# Mutating a minibinder against a Streptomyces DSBA oxidoreductase

Target, a DSBA oxidoreductase from Streptomyces: MGRADAPVVMIEYADFQCGYCGKFARDTEPELIKKYVEDGTLRIEWRNFPIFGEESEAAARAAWAAGRQGRFWEFHAAAYAQGAKEKGFGEDRLQALAREAGVADPGRFAEDLDSDAARQAVRKDQEEAYGLGATSTPSFLINGRPVAGAQPMETFTEAIEAAKQAAEGNGR

Starting binder, 77 residues: NKDEENLEYALNTFMIAKYFAKLMLKDDPELEKELRKEIKKLGKKLKKVKTEEEAKKLAEEIVEIMLKFREKFKRRQ

Structure prediction before any mutation:
Amino acid sequence: MGRADAPVVMIEYADFQCGYCGKFARDTEPELIKKYVEDGTLRIEWRNFPIFGEESEAAARAAWAAGRQGRFWEFHAAAYAQGAKEKGFGEDRLQALAREAGVADPGRFAEDLDSDAARQAVRKDQEEAYGLGATSTPSFLINGRPVAGAQPMETFTEAIEAAKQAAEGNGR
Amino acid sequence: NKDEENLEYALNTFMIAKYFAKLMLKDDPELEKELRKEIKKLGKKLKKVKTEEEAKKLAEEIVEIMLKFREKFKRRQ
């Protein structure tokens, strides 16, 4: 989400069943989008980090499959909506979330969800998270600076502003 | 609720350790076996947690164990 050439990149490592991840997605992330993504400062990248079993892994694959049809962030918003986690992420529920997200081809979504490509994409994200030393969800990198957990808004704004200043200085 | 917050954090950290064993140590069965022994002990402690302080201490113990095994894994690469 955001401009490809944004000076600041935040990478988010998260699980759709993680309560802290959901709180960040509902409370803090929309404010960061309004403040920094909309003005071209920030690009947000997602990495799947499922840690709560099969439904977390399935939700991760479903998010990837929705992304194959350009609907990743809409799926993300639907999956983290208040009350969504409590309904679980079984097969019928993932299809309903994909429809809510505006996924155009539900048949292709179902095939992609169950594919080896989806499993490999999720595994690659998990390996990246463990390679960086993540011990909690959510975990973040902001231009390589780690932020552990769903911190207050001020922590993210300070990290983003510092990264923006560093990028502008290095651009000379 | 406060009690649920630290318990959720301890569970979060515990699950990360379990997935590390499953995914990152699958090709090192000796190291995986060592970590699974620790996970079994931690799981028993997790079932007995009653207070916010106990949950927080357990989460810290899990993180220390996980970082130890992450270092061992890196050295064997």
């Amino acid at each position: 989400m955001g401009r490809a050439d944004a000076p600041v990149v935040m990478i988010e490592y998260a699980d759709f069943q993680c309560g802290y991840c959901g709180k960040f997605a509902r409370d803090t992330e929309p404010e960061l989008i309004k403040k920094y993504v909309e003005d071209g400062t920030l690009r947000i990248e997602w990495r799947n980090f499922p840690i709560f079993g099969e439904e977390s892994e399935a939700a991760a694959r479903a998010a990837w499959a929705a992304g194959r049809q350009g609907r990743f962030w809409e799926f993300h918003a639907a999956a983290y909506a208040q009350g969504a986690k409590e309904k679980g992420f079984g097969e019928d529920r993932l299809q309903a979330l994909a429809r809510e997200a505006g996924v155009a081809d539900p048949g292709r979504f179902a095939e992609d969800l169950d594919s080896d490509a989806a499993r490999q994409a999720v595994r690659k994200d998990q390996e990246e998270a463990y390679g960086l030393g993540a011990t909690s969800t959510p975990s973040f990198l902001i231009n390589g600076r780690p932020v552990a957990g769903a911190q207050p808004m001020e922590t993210f704004t300070e990290a983003i502003e510092a990264a923006k200043q560093a990028a502008e200085g290095n651009g000379r | 609720n406060k009690d649920e917050e630290n318990l959720e954090y301890a569970l979060n950290t515990f699950m990360i350790a379990k997935y590390f064993a499953k995914l990152m140590l699958k090709d090192d069965p000796e190291l995986e076996k060592e970590l699974r022994k620790e996970i079994k002990k931690l799981g028993k402690k997790l079932k007995k947690v009653k207070t916010e302080e106990e949950a927080k201490k357990l989460a810290e113990e899990i993180v220390e164990i996980m970082l130890k095994f992450r270092e061992k894994f890196k050295r064997r690469q």

The site on the target combined a hydrophobic stretch of loop (F49, I51, F52), a helix bearing Q126, E127 and Y130, and the following loop from G133 to T137. Target Y20 and E57 also took part. The binder met this surface mainly with helix 1, supported by helix 3. All structures and binding effects here were model predictions, and experiments might show otherwise.

## T13->D/F20->K

Compared with the starting design, T13->D/F20->K was predicted to bind worse. Binder T13 had only grazed target T135, whereas binder F20 had packed on target Y130 and made a backbone hydrogen bond with it. The mutant could not be placed reliably. Replacing an aromatic ring with a charge may have been costly, but the two mutations could not be separated.

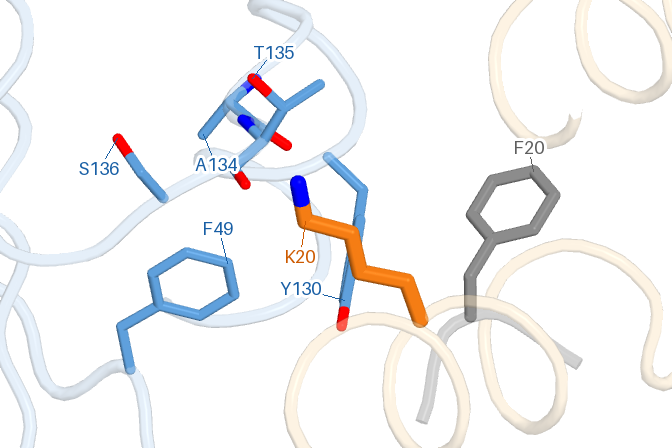
F20->K near target Y130 and T135, with the mutant laid onto the earlier pose, the old side chain gray, the new one orange and target residues blue. Throughout, dashed lines are the polar contacts of just the one model drawn; a bond that most other predictions lack is treated as absent in the text.

## T13->N/L67->S

When T13->N/L67->S was introduced, the modelled complex was weaker. Both original side chains had barely reached target T135, yet the mutant had no dependable pose. Such marginal contacts did not explain the result.

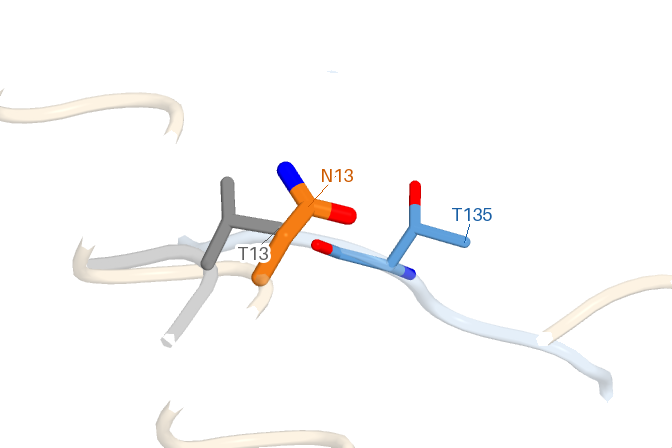
T13->N beside target T135.

## M66->F

For M66->F, the prediction was better binding. In helix 3, the methionine had only brushed target Y130, A134 and T135, while phenylalanine packed against Y130 and T135. The broad, rigid ring probably filled space that the flexible chain had left open. This mutant became the best design so far.

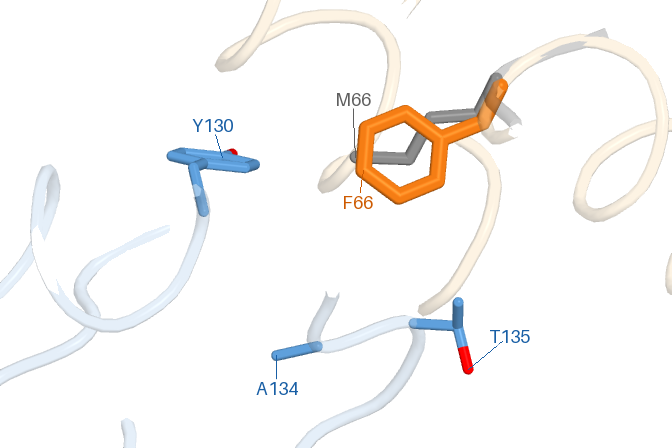
M66->F with target Y130, A134 and T135.

## Y9->E/T13->M

The Y9->E/T13->M mutant was expected to bind about as well as the best design so far. Before and after, binder position 9 scarcely touched target Y20, and position 13 scarcely touched target T135. Their peripheral location may have let them accept quite different chemistry. Neither mutation was kept.

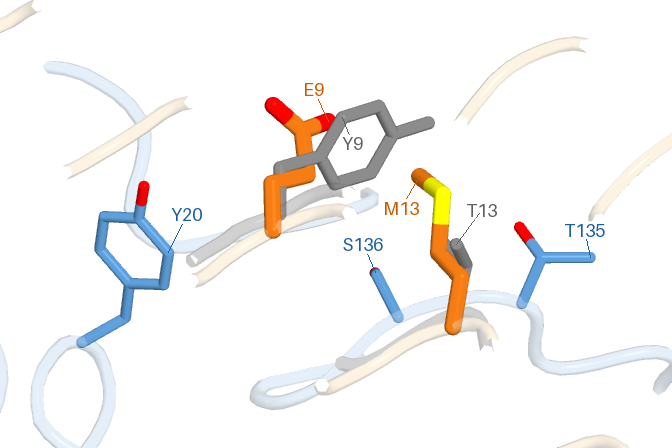
Y9->E/T13->M with target Y20, T135 and S136.

## M15->A/L67->R

Bearing M15->A/L67->R, the binder was predicted to hold the target less strongly. Alanine 15 still touched target I51 and F52, though with less surface to offer. Binder L67, which packed on target T135 in the best design so far, gave way to an arginine with no steady contact, and binder L11 lost target F52. New contacts elsewhere apparently did not make up for the reduced hydrophobic packing, and the pair was dropped.

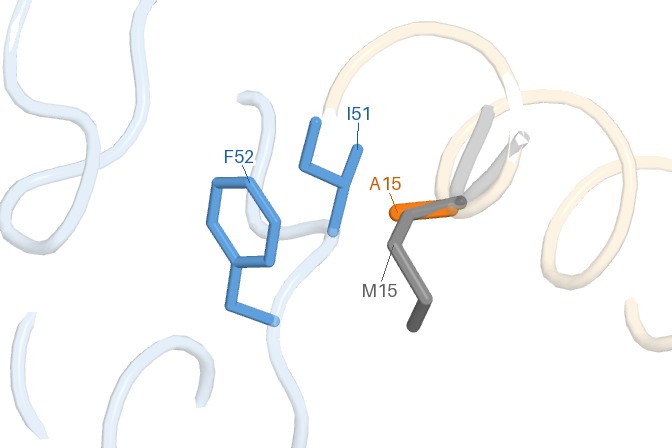
M15->A facing target I51 and F52.

## F20->P/F66->W

Against the best design so far, F20->P/F66->W came out far worse in the prediction. Both phenylalanines had packed on target Y130, and the mutant had no reliable placement. Proline lacks the amide hydrogen that a helix needs, and tryptophan may have been too bulky beside target T135. Either could have been responsible, and both were discarded.

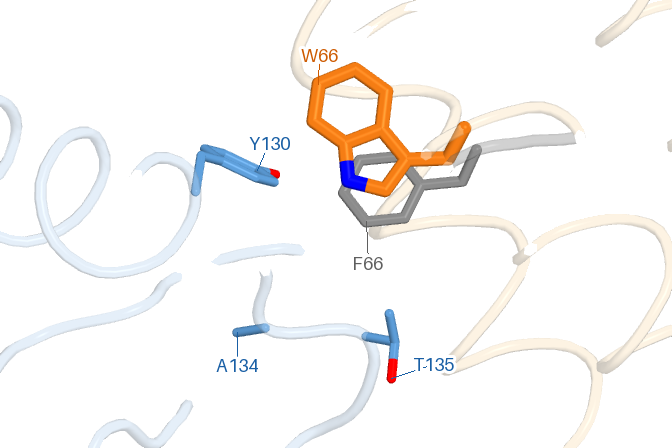
F66->W near target Y130, A134 and T135.

## Y19->I

With Y19->I introduced, the computed complex was weaker. Binder Y19 had packed on target I51 and E57 and hydrogen-bonded to both E57 and the G53 backbone. Isoleucine packed on I51 and Y130 but could form neither bond, and the salt bridge from binder K22 to target E57 also disappeared. This single mutation suggested that the position needed tyrosine's reach and polar tip, so Y19 stayed.

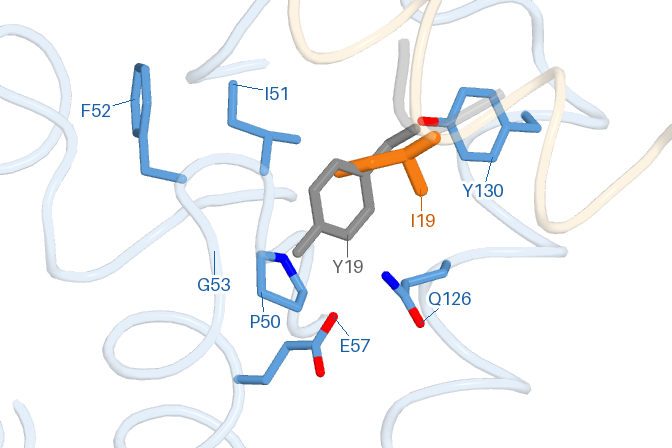
Y19->I among target I51, G53, E57 and Y130.

## L11->F/T13->V

The computed verdict on L11->F/T13->V was better binding. Phenylalanine 11 packed on target F52, as leucine had, and valine 13 remained at the fringe of target T135. Contact between two aromatic rings was a plausible source of the gain, although the partners were unchanged and neither mutation was tested alone. Both were carried forward.

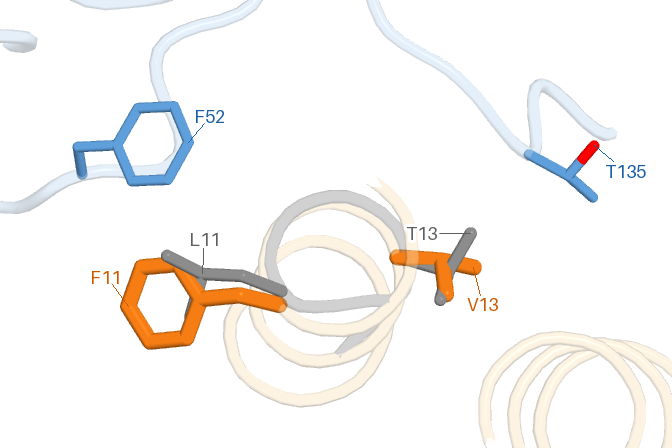
L11->F/T13->V with target F52 and T135.

## I16->S/A17->L

The I16->S/A17->L mutant was predicted to bind more avidly than the best design so far. Binder I16 had packed on target F49, I51, Y130, T135 and S136. Serine kept the I51 contact and the backbone hydrogen bond to Y130, and added hydrogen bonds to Y130 and the T135 backbone. Position 17 made no steady target contact in either form.

Nearby, binder Y19 gained packing on target Y130, and binder K26 exchanged an unfavorable approach to target R123 for a salt bridge with E127. Binder M15 lost target I51, and binder F20 lost its backbone hydrogen bond. A small hydroxyl side chain may have satisfied polar groups that isoleucine merely covered, though L17 could also have contributed. Both mutations were kept.

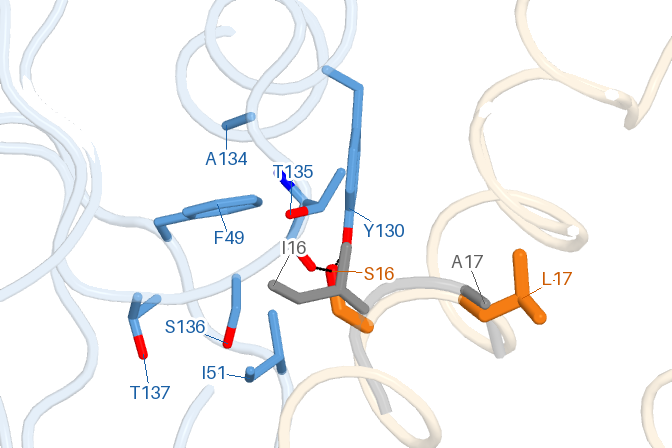
I16->S/A17->L with target F49, I51, Y130 and T135.

## F20->A/K26->H

Carrying F20->A/K26->H, the binder was modelled as binding far less strongly. Alanine 20 still touched target Y130, but a methyl group covers much less than a ring. Histidine 26, likely uncharged, lost the salt bridge to target E127. Binder K22 also lost target E57, and binder M24 lost E127. New hydrogen bonds from binder N12 to target T137 did not appear to compensate, and the pair was set aside.

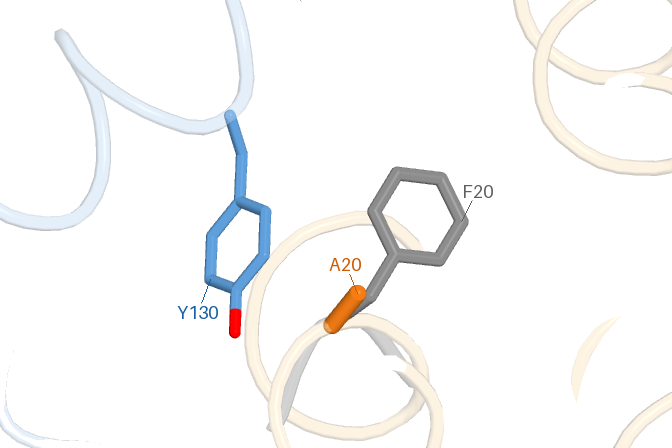
F20->A against target Y130.

## S16->R/F20->K

Relative to the best design so far, S16->R/F20->K was computed to be far worse, and no trustworthy pose emerged. Binder S16 had nestled among target I51, Y130 and T135, with F20 also on Y130. Long, charged side chains probably suited this close-packed center poorly. Neither was retained.

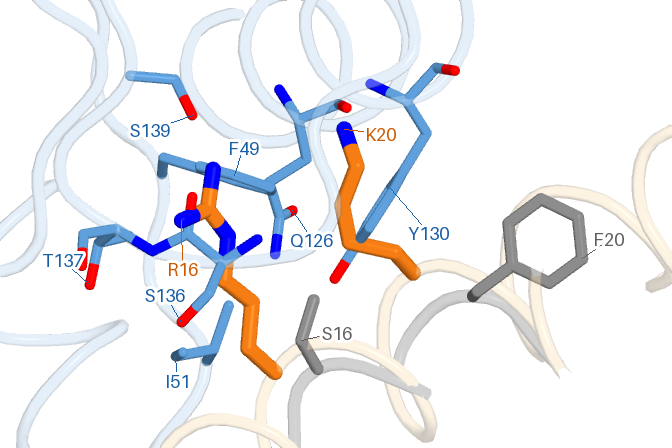
S16->R/F20->K laid onto the earlier pose, near target F49, I51 and Y130.

## M15->T/M24->L

Once M15->T/M24->L was introduced, the predicted complex was much weaker. Threonine 15 still touched target F52, but leucine 24 lost methionine's packing on target E127 and Y130. Hydrogen bonds from binder S16 to target Y130 and from binder Y19 to target G53 were also lost. The shorter, branched side chains may have shifted how helix 1 sat, so both methionines stayed.

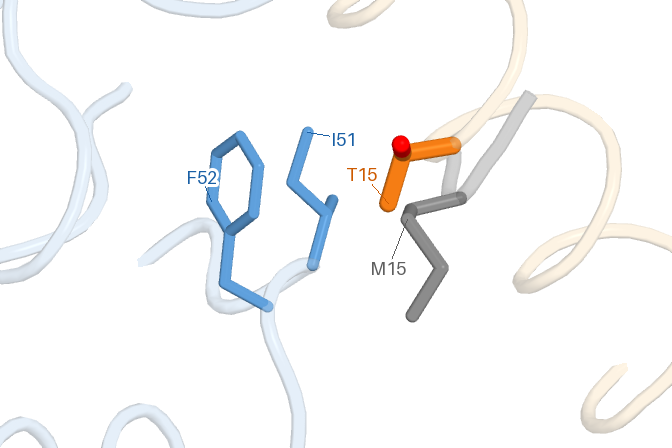
M15->T beside target I51 and F52.

## E8->F/F66->Y

For E8->F/F66->Y, the forecast was worse binding. Phenylalanine 8 packed on target Y20, as glutamate had. Tyrosine 66 kept the packing on target Y130 and T135 and added a hydrogen bond to the A134 backbone, but binder K26 lost its salt bridge to target E127. An added hydrogen bond thus did not guarantee a better design. The cause remained unclear, and neither mutation was kept.

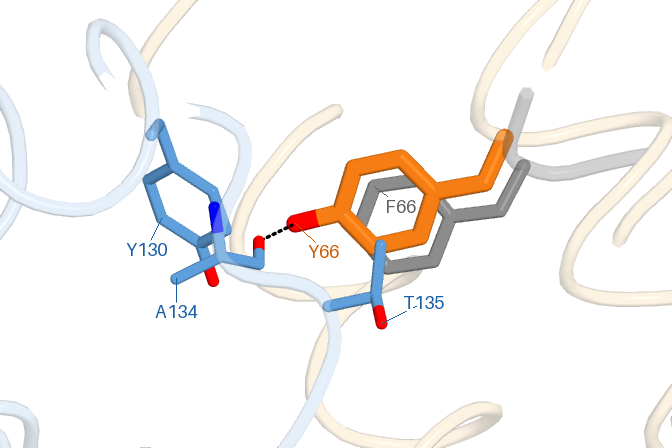
F66->Y with target Y130, A134 and T135.

## L67->K/R70->M

The L67->K/R70->M mutant was expected to bind more tightly than the best design so far. At this stage, position 67 had no steady target contact as either leucine or lysine. Binder R70 had packed only on target G133, whereas methionine also reached Y130 and T135. An uncharged, flexible chain probably suited that patch better, although its effect was not isolated. Both mutations were carried forward.

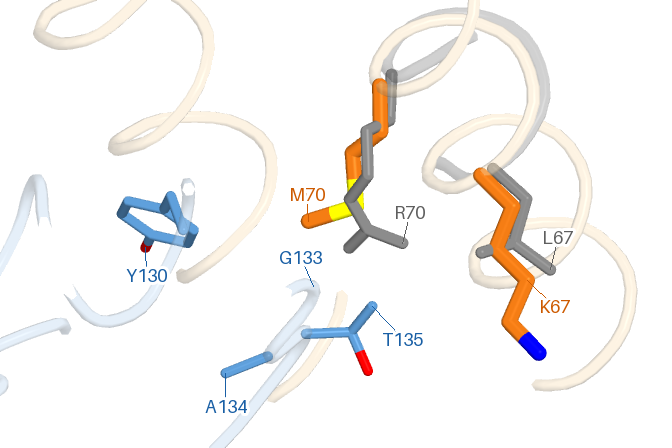
L67->K/R70->M near target Y130, G133 and T135.

## E5->R/M15->F

Bearing E5->R/M15->F, the binder had about the same predicted binding strength. Position 5 hydrogen-bonded to target Y20 through its backbone, which may explain why a charge reversal was tolerated. Phenylalanine 15 packed on target F52, as methionine had, but binder F11 lost that contact. The two rings may have competed for one surface. The pair was not adopted.

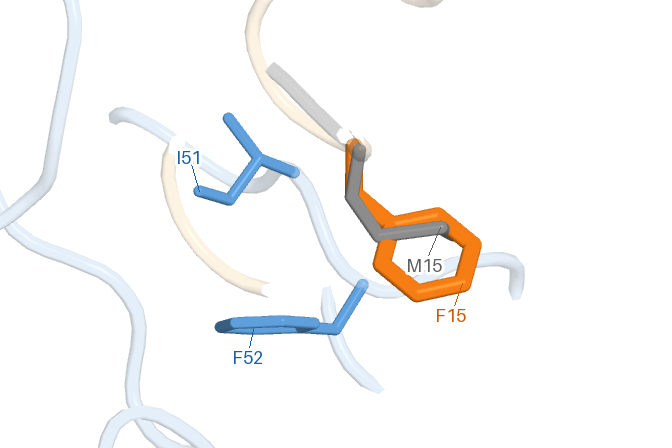
E5->R/M15->F, showing position 15 beside target I51 and F52.

## S16->R/F20->A

Set against the best design so far, S16->R/F20->A was predicted to bind far worse. No reliable pose was found. The mutations removed the serine hydroxyl and the ring that had packed on target Y130. Since an earlier A20 mutant had kept a pose, crowding by arginine was a possible additional problem. Both mutations were discarded.

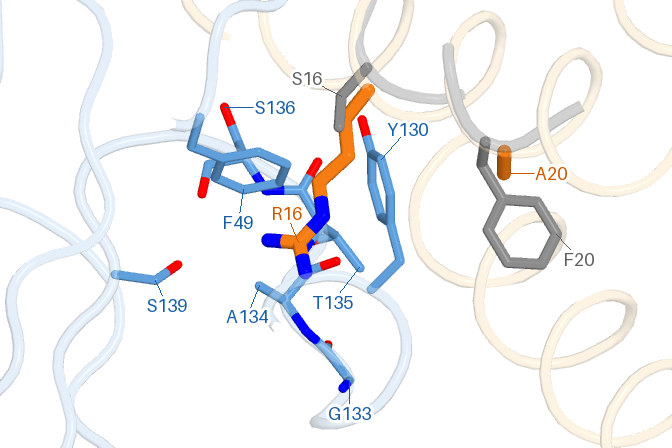
S16->R/F20->A laid onto the earlier pose, near target F49, Y130 and T135.

## The final design

The best design overall carried L11->F/T13->V/I16->S/A17->L/M66->F/L67->K/R70->M. It was predicted to bind far better than the start, with a confidently modelled interface.

Final binder: NKDEENLEYAFNVFMSLKYFAKLMLKDDPELEKELRKEIKKLGKKLKKVKTEEEAKKLAEEIVEIFKKFMEKFKRRQ

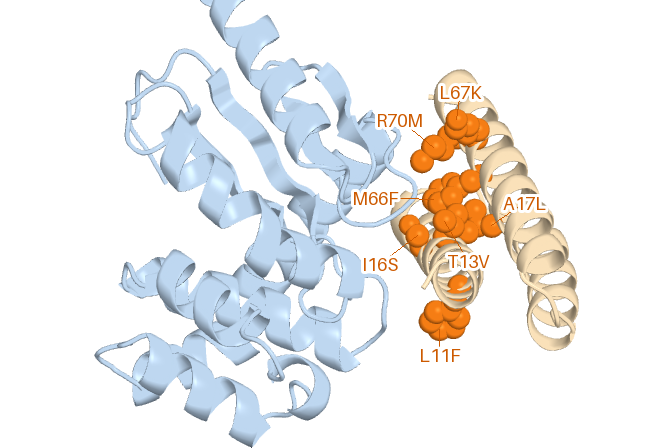
The final complex, with the target pale blue, the binder pale orange and the side chains that differ from the start as orange spheres.

## What this target wants from a binder

The predictions favored surrounding target Y130 with hydrophobic side chains: binder F20 and M24 from helix 1, and F66 and M70 from helix 3. Within that patch, they favored a small hydrogen-bonding residue at binder position 16, reaching target Y130 and the T135 backbone. Target F52 was well served by an aromatic ring at binder position 11 and a sizeable nonpolar residue at 15. Binder Y19 linked the hydrophobic surface to target G53 and E57, while binder K22 and K26 paired with target E57 and E127.

The predictions disfavored isoleucine at binder position 19. They also disfavored mutants that removed F20, put arginine at 16, shortened M15, replaced M24 or K26, or enlarged F66, although each of those changes came with a second mutation and so remained a less certain guide.